# Shaping an antibody interface on a DUF1876 domain-containing protein

A glutamate stands out on one strand of the target, a DUF1876 domain-containing protein, offering its carboxylate for hydrogen bonds and salt bridges. The site around it spans strands and a charged helical surface, and the binder is an antibody Fv. All structures and binding effects here come from computation rather than measurement.

Target sequence: MREWTVRVSIYESGDDTHAQAVLLGDSPQHLKAEGDSHRAPDDPVVPEIGDEVAAGRALRHLAERLLVTADDDIAAVTGEDAHVRRS

Starting design: VH: EVQLVESGGGLVQPGGSLRLSCAASGFTISDYAMHWVRQAPGKGLEWVAYISPDGGDTYYADSVKGRFTISADTSKNTAYLQMNSLRAEDTAVYYCARDKSPFGPIRRGFEYWGQGTLVTVSS VL: DIQMTQSPSSLSASVGDRVTITCRASQSVQLDLAWYQQKPGKAPKLLIYSVKDLESGVPSRFSGSRSGTDFTLTISSLQPEDFATYYCQQLYNLPLTFGQGTKVEIK

In silico complex, binder last:
Amino acid sequence: MREWTVRVSIYESGDDTHAQAVLLGDSPQHLKAEGDSHRAPDDPVVPEIGDEVAAGRALRHLAERLLVTADDDIAAVTGEDAHVRRS
Amino acid sequence: EVQLVESGGGLVQPGGSLRLSCAASGFTISDYAMHWVRQAPGKGLEWVAYISPDGGDTYYADSVKGRFTISADTSKNTAYLQMNSLRAEDTAVYYCARDKSPFGPIRRGFEYWGQGTLVTVSS
Amino acid sequence: DIQMTQSPSSLSASVGDRVTITCRASQSVQLDLAWYQQKPGKAPKLLIYSVKDLESGVPSRFSGSRSGTDFTLTISSLQPEDFATYYCQQLYNLPLTFGQGTKVEIK
């Protein structure tokens, strides 16, 4: 079994909320992503909504970065194999 | 309201020096990485230099490495670009820019730019 | 260093046209790609960050997408105020690099 941990940090400033999602692990390569939300002036002041939107966007972005990493790793293995076998 | 204001541009002879300033307001400069970007007349954008939020890391484009130094003074909320051994090809409008993301090292895009300051290196 | 190759270098289109600008990275830049608009005598303006996310105040006719190391800025219905030069930028690795720009002229 392998377990990965994601840390989501949320920073609120006025009507803006900023979230960072960090994939924790043993590798020196860490994936990080961010998400933002902004409360319109006429919207209710409910901090949890801004937090949920920002954190959700950060997590979605992190997931997309993982898939890009997988695409890159596949391309490196496939391209390397093709060149070696040509010789 | 976030604002960046560059100053210190002007006319200088080849081999000369200039120091550019980027005065920041509406945010604390030590919370963000700061960048310099230049644009030669009629040409595209060229990234020049980076300084980390804590000031501990700097990085330069090869075209300016060894000649330019980026720094920041938190007490004045100002970033600087010291330009030495200037060459004709350094002639450009110099912009300072701040990334959208606080606290580095994540970079998403330069949300705020100054209006630019012109540096002309000519005999 | 990561090279960003932008195409076309210039284009002319009519109001209402769909306009597509392409930017190719020489290697992976993850999702660390931004698009800027620059009008003569002005600083660049951030349009899109992280491939597809619109900056606040940017009209929804602007969109971005990725296929591998190829990135696309699309203007779904060109407006007169969209006359400008557009730049892509990778923010994945230092040194940060811009594409060479695409000048959009309205017929």

Binder residues are marked HC (heavy chain) or LC (light chain) and numbered sequentially along each chain. At the start, CDR-H3 lies against the strands around that glutamate, target Glu34, while the LC meets the helical surface from target His61 to Asp72.

## 1. HC Pro105 and LC Lys52

Serine in place of HC Pro105, with tyrosine in place of LC Lys52, has a favorable predicted effect on binding. In CDR-H3, the proline only grazes target Lys32, whereas serine hydrogen-bonds to target Gln20. In CDR-L2, tyrosine gives up a salt bridge to target Glu64 and finds no lasting partner. The new hydrogen bond may explain the gain, though neither substitution is tested alone. Both enter the running best.

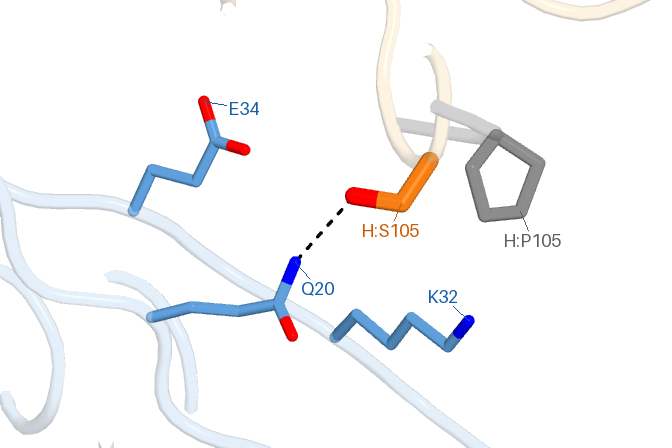
Serine (orange) in place of HC Pro105 (gray), with target Gln20, Lys32 and Glu34 in blue. Dashes in these pictures mark polar contacts in a single prediction; the description keeps to bonds found in a majority of the models.

## 2. LC Gln30 and Leu31

With aspartate in place of LC Gln30 and asparagine in place of LC Leu31, affinity is estimated to be far below that of the running best. Both original CDR-L1 residues rest against target Arg65 and Val68, and the glutamine hydrogen-bonds to target Thr69 and the Arg65 backbone. The variant cannot be placed reliably, so lost reach and hydrophobic surface are only possible causes. It is dropped.

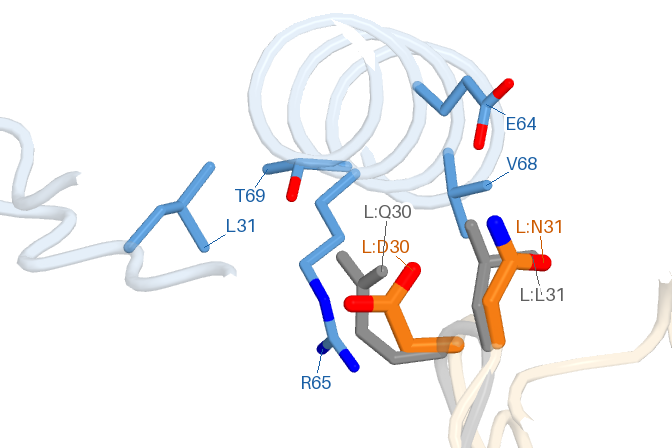
LC Asp30 and Asn31 replacing glutamine and leucine, overlaid on the earlier pose beside target Arg65, Val68 and Thr69.

## 3. HC Ile29 and Pro102

The variant with phenylalanine in place of HC Ile29 and tyrosine in place of HC Pro102 is predicted to be a stronger binder than the running best. Tyrosine keeps proline's contact with target His18, adds target Tyr11, and makes a backbone hydrogen bond to target Glu34. Next door, HC Phe103 gains packing against target Tyr11, His18 and Ala19. HC position 29, in CDR-H1, has no stable target contact either way, so aromatic packing on the strands is the likelier explanation. Both substitutions are carried forward.

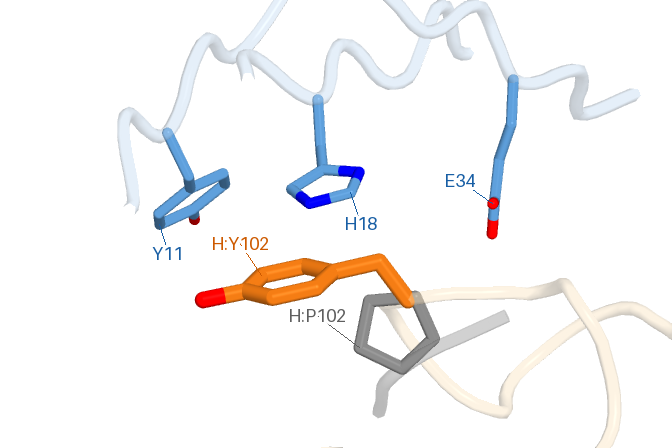
Tyrosine in place of HC Pro102, with target Tyr11, His18 and Glu34.

## 4. HC Tyr102 and Ile106

Once proline stands in place of both HC Tyr102 and HC Ile106, affinity is expected to be lower. HC Pro102 retains only target His18, and HC Pro106 keeps target Lys32 and Glu34 but loses Ala33. HC Phe103 also lets go of target Ala19, Gln20 and Glu34, suggesting that the loop sits less snugly. The running best stays.

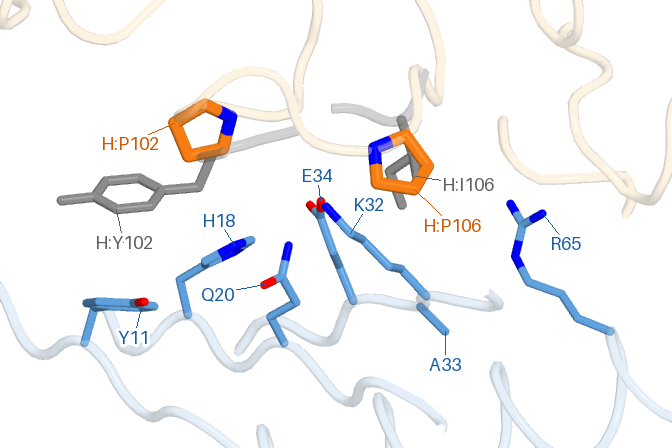
Prolines in place of HC Tyr102 and Ile106, with target Tyr11, His18, Lys32, Ala33 and Glu34.

## 5. HC Ser101 and Arg108

The change is phenylalanine in place of HC Ser101 and serine in place of HC Arg108, and the modelled hold on the target is much looser. Phenylalanine touches target Glu34 but cannot replace serine's hydrogen bond to it. Removing arginine costs the salt bridges to target Glu34 and Asp36. These carboxylates probably need polar partners, and the variant is discarded.

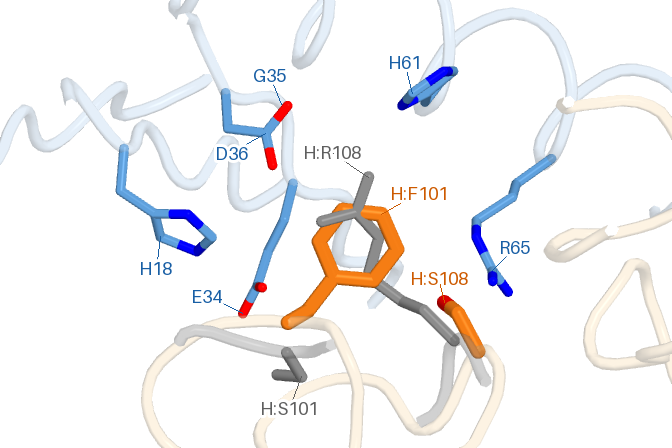
HC Phe101 and Ser108 replacing serine and arginine, with target Glu34, Asp36 and Arg65.

## 6. HC Tyr102 and LC Ser28

Lysine in place of HC Tyr102, with asparagine in place of LC Ser28, has a strongly unfavorable computed effect on binding. Asparagine preserves the hydrogen bond to target Asp72. Lysine, however, loses the packing against target Tyr11 and His18, and HC Phe103 sheds contacts too. New polar contacts elsewhere on the LC apparently cannot compensate. Neither substitution is kept.

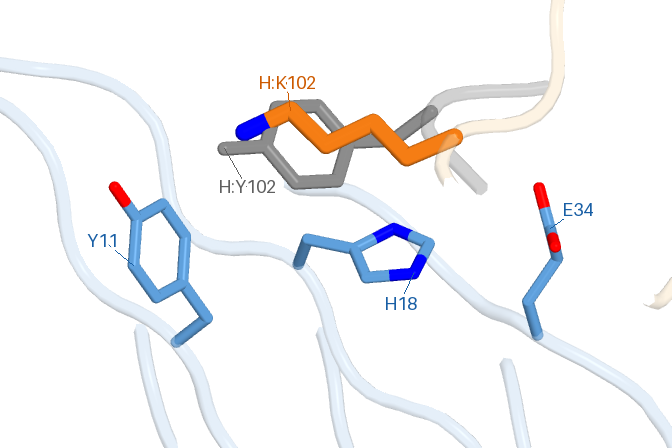
Lysine in place of HC Tyr102, with target Tyr11, His18 and Glu34.

## 7. HC Tyr102 and LC Leu31

With aspartate in place of HC Tyr102 and tyrosine in place of LC Leu31, estimated affinity is far lower than that of the running best. No trustworthy pose emerges. Aspartate removes the ring that lies against target Tyr11 and His18, while tyrosine may fit poorly where leucine meets the helix. Either could be responsible, and both are set aside.

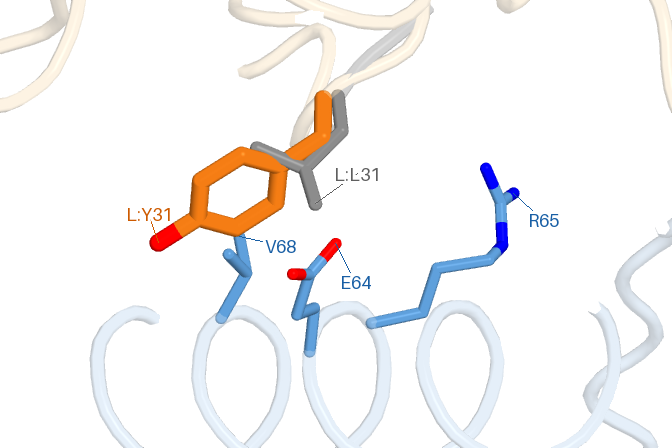
Tyrosine in place of LC Leu31, overlaid on the earlier pose beside target Glu64, Arg65 and Val68.

## 8. LC Gln30 and Asp32

The variant with phenylalanine in place of LC Gln30 and tryptophan in place of LC Asp32 is modelled as a much weaker binder. Its placement is uncertain, but these bulky rings cannot reproduce glutamine's hydrogen bonds or aspartate's salt bridge to target Arg65. Losing that polar match is a plausible cause. The running best is unchanged.

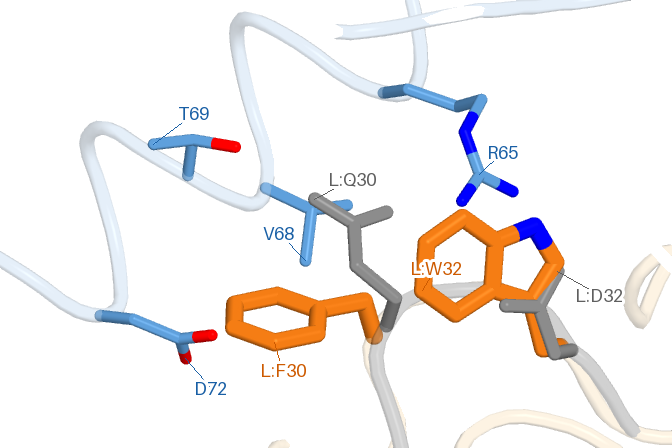
LC Phe30 and Trp32 replacing glutamine and aspartate, overlaid on the earlier pose beside target Arg65, Val68 and Thr69.

## 9. HC Phe103 and Gly104

Once tyrosine is in place of HC Phe103 and glutamate in place of HC Gly104, affinity is expected to stay about the same. Tyrosine keeps most of the ring's packing, losing target Tyr11 but hydrogen-bonding to the target His18 backbone. Glycine only brushes target Glu34, and glutamate finds no partner. HC Ser105 switches its hydrogen bond from target Gln20 to Lys32. These trades seem to cancel, and the variant is not adopted.

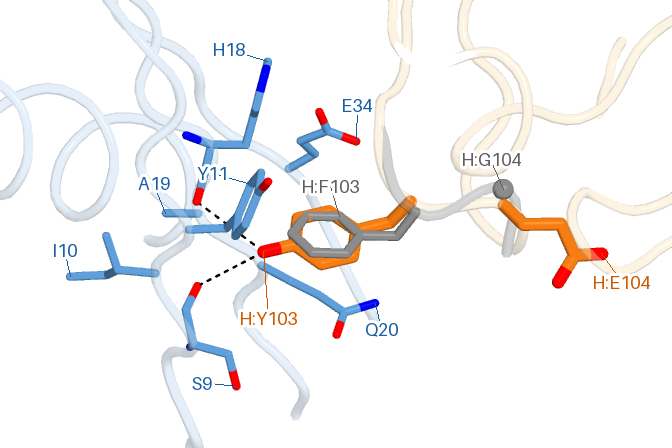
HC Tyr103 and Glu104 replacing phenylalanine and glycine, with target Tyr11, His18, Gln20 and Glu34.

## 10. HC Phe103 and LC Gln30

Putting glycine in place of HC Phe103 and histidine in place of LC Gln30 loosens the predicted hold. Glycine removes a ring that spans target Tyr11, His18, Ala19, Gln20 and Glu34. Histidine rests against target Val68 and Thr69 without glutamine's hydrogen bonds. Both losses may contribute, and neither substitution is retained.

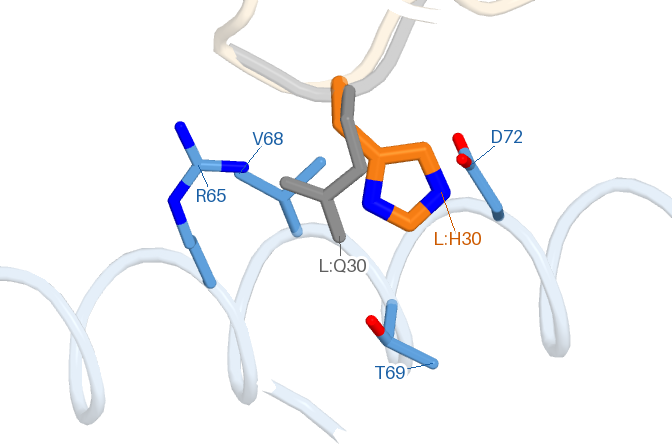
Histidine in place of LC Gln30, with target Arg65, Val68, Thr69 and Asp72.

## 11. HC Phe103 and LC Gln30

Serine in place of HC Phe103, again with histidine in place of LC Gln30, has an unfavorable predicted effect on binding. Serine merely skims target Gln20 and Glu34, and histidine again lacks the hydrogen bonds. A small hydroxyl seems no replacement for the ring, although the shared histidine could account for both this result and the previous one. The running best stands.

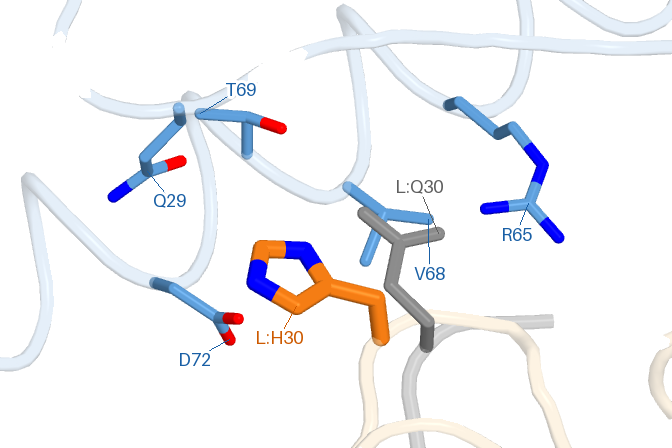
Histidine in place of LC Gln30, with target Gln29, Arg65, Val68 and Thr69.

## 12. LC Gln30 and Leu31

With asparagine in place of LC Gln30 and lysine in place of LC Leu31, affinity is estimated to fall far below that of the running best. There is no dependable pose to inspect. Asparagine may be too short for glutamine's hydrogen bonds, and lysine would bring positive charge near target Arg65, albeit also near Glu64. The pair is dropped.

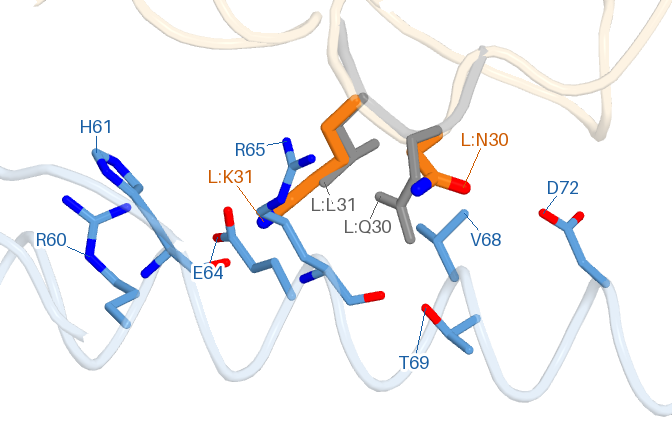
LC Asn30 and Lys31 replacing glutamine and leucine, overlaid on the earlier pose beside target Glu64, Arg65, Val68 and Thr69.

## 13. HC Tyr102 and Phe103

The variant with proline in place of HC Tyr102 and glycine in place of HC Phe103 is predicted to bind more weakly than the running best. Proline reaches only target His18, glycine makes no lasting contact, and HC Ser105 loses its hydrogen bond to target Gln20. With the LC unaltered, this points more directly to the value of the aromatic pair, which stays.

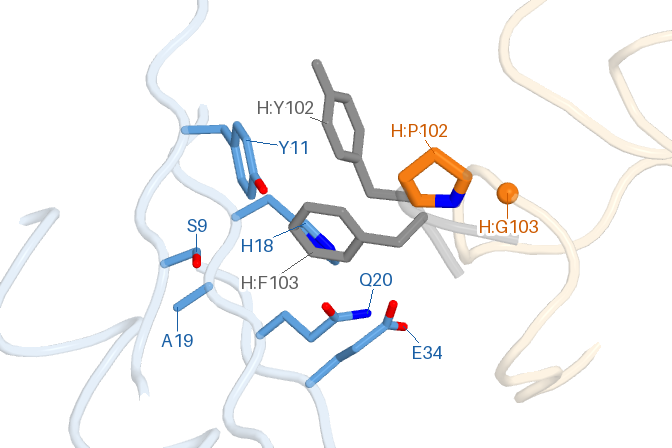
HC Pro102 and Gly103 replacing tyrosine and phenylalanine, with target Tyr11, His18, Gln20 and Glu34.

## 14. HC Phe29 and Ile106

Once isoleucine is in place of HC Phe29 and histidine in place of HC Ile106, affinity is expected to be higher. HC Ile106 lies against target Lys32, Ala33 and Glu34, whereas histidine packs against and hydrogen-bonds to target Arg65 on the helix. HC Gly104 and Ser105 gain backbone hydrogen bonds to target Glu34, though HC Phe103 loses target Tyr11. Since HC position 29 still has no stable contact, the richer polar network is the likelier cause. Both substitutions join the running best.

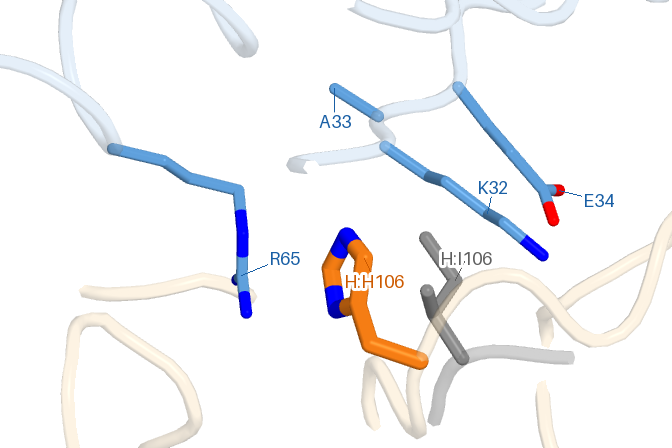
Histidine in place of HC Ile106, with target Lys32, Ala33, Glu34 and Arg65.

## 15. HC Ser101 and Ser105

The change is aspartate in place of HC Ser101 and threonine in place of HC Ser105, and the computed hold is looser. Threonine keeps hydrogen bonds to target Gln20 and Glu34, but the backbone bonds from HC positions 104 and 105 to that glutamate disappear. Aspartate replaces a hydrogen bond to target Glu34 with a nearby negative charge, so repulsion probably contributes. Both serines remain.

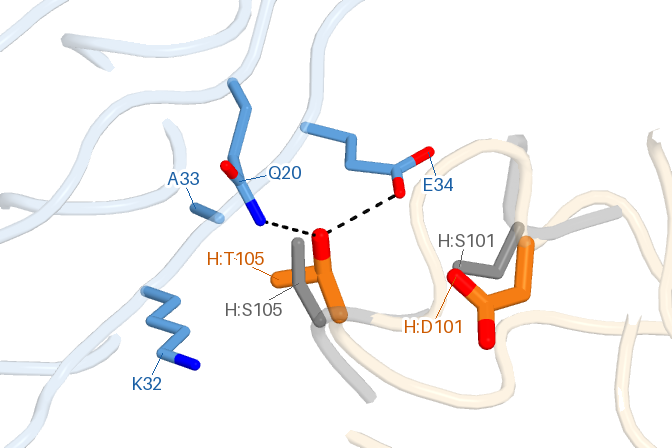
HC Asp101 and Thr105 replacing serines, with target Gln20, Lys32, Ala33 and Glu34.

## 16. HC Phe103 and LC Ser28

Tyrosine in place of HC Phe103, with threonine in place of LC Ser28, has a strongly unfavorable predicted effect on binding. Threonine still hydrogen-bonds to target Asp72, but tyrosine loses the ring's hold on the strands, and HC Gly104 loses its backbone bond to target Glu34. Tyrosine stays packed in variant 9, so its effect may depend on the surrounding sequence; the contacts do not show why. Neither substitution is kept.

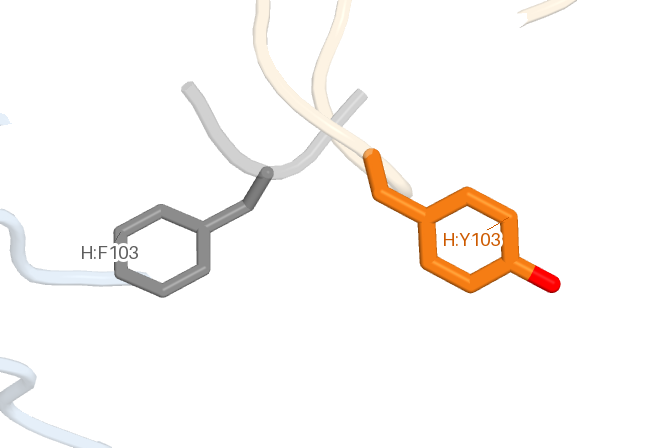
Tyrosine in place of HC Phe103, with the old binder overlaid on the new pose and no target residue near enough to draw.

## The resulting design

Variant 14 is the best overall and is predicted to bind far better than the starting design, with moderate confidence in the modelled interface. It differs from the start by HC Tyr102, Ser105 and His106 and by LC Tyr52, which now rests against target Arg86.

Final design: VH: EVQLVESGGGLVQPGGSLRLSCAASGFTISDYAMHWVRQAPGKGLEWVAYISPDGGDTYYADSVKGRFTISADTSKNTAYLQMNSLRAEDTAVYYCARDKSYFGSHRRGFEYWGQGTLVTVSS VL: DIQMTQSPSSLSASVGDRVTITCRASQSVQLDLAWYQQKPGKAPKLLIYSVYDLESGVPSRFSGSRSGTDFTLTISSLQPEDFATYYCQQLYNLPLTFGQGTKVEIK

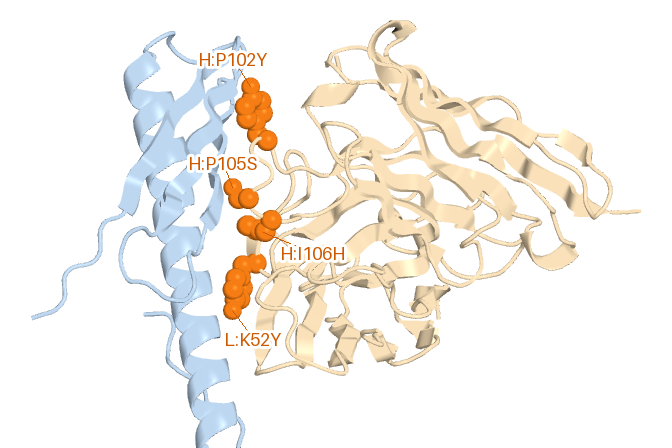
The final complex, with the target pale blue, the binder pale orange and side chains that differ from the start as orange spheres.

## What this target wants

On the strands, the predictions favor surrounding target Glu34 with hydrogen-bond donors and positive charge: serines at HC 101 and 105, the CDR-H3 backbone, and HC Arg108, which also pairs with target Asp36. Beside these, they favor tyrosine at HC 102 and phenylalanine at HC 103, covering the patch around target His18.

On the helix, they favor HC His106 and LC Asp32 as partners for target Arg65, the long polar side chain of LC Gln30, and hydrophobic LC Leu31 against target Val68.

They disfavor an acid at HC 101, removal of the CDR-H3 rings or of HC Arg108, and the replacements tried at LC 30 to 32. Even an added hydroxyl on HC Phe103 is a risk. Because every variant pairs two substitutions, each preference at a single position remains an inference.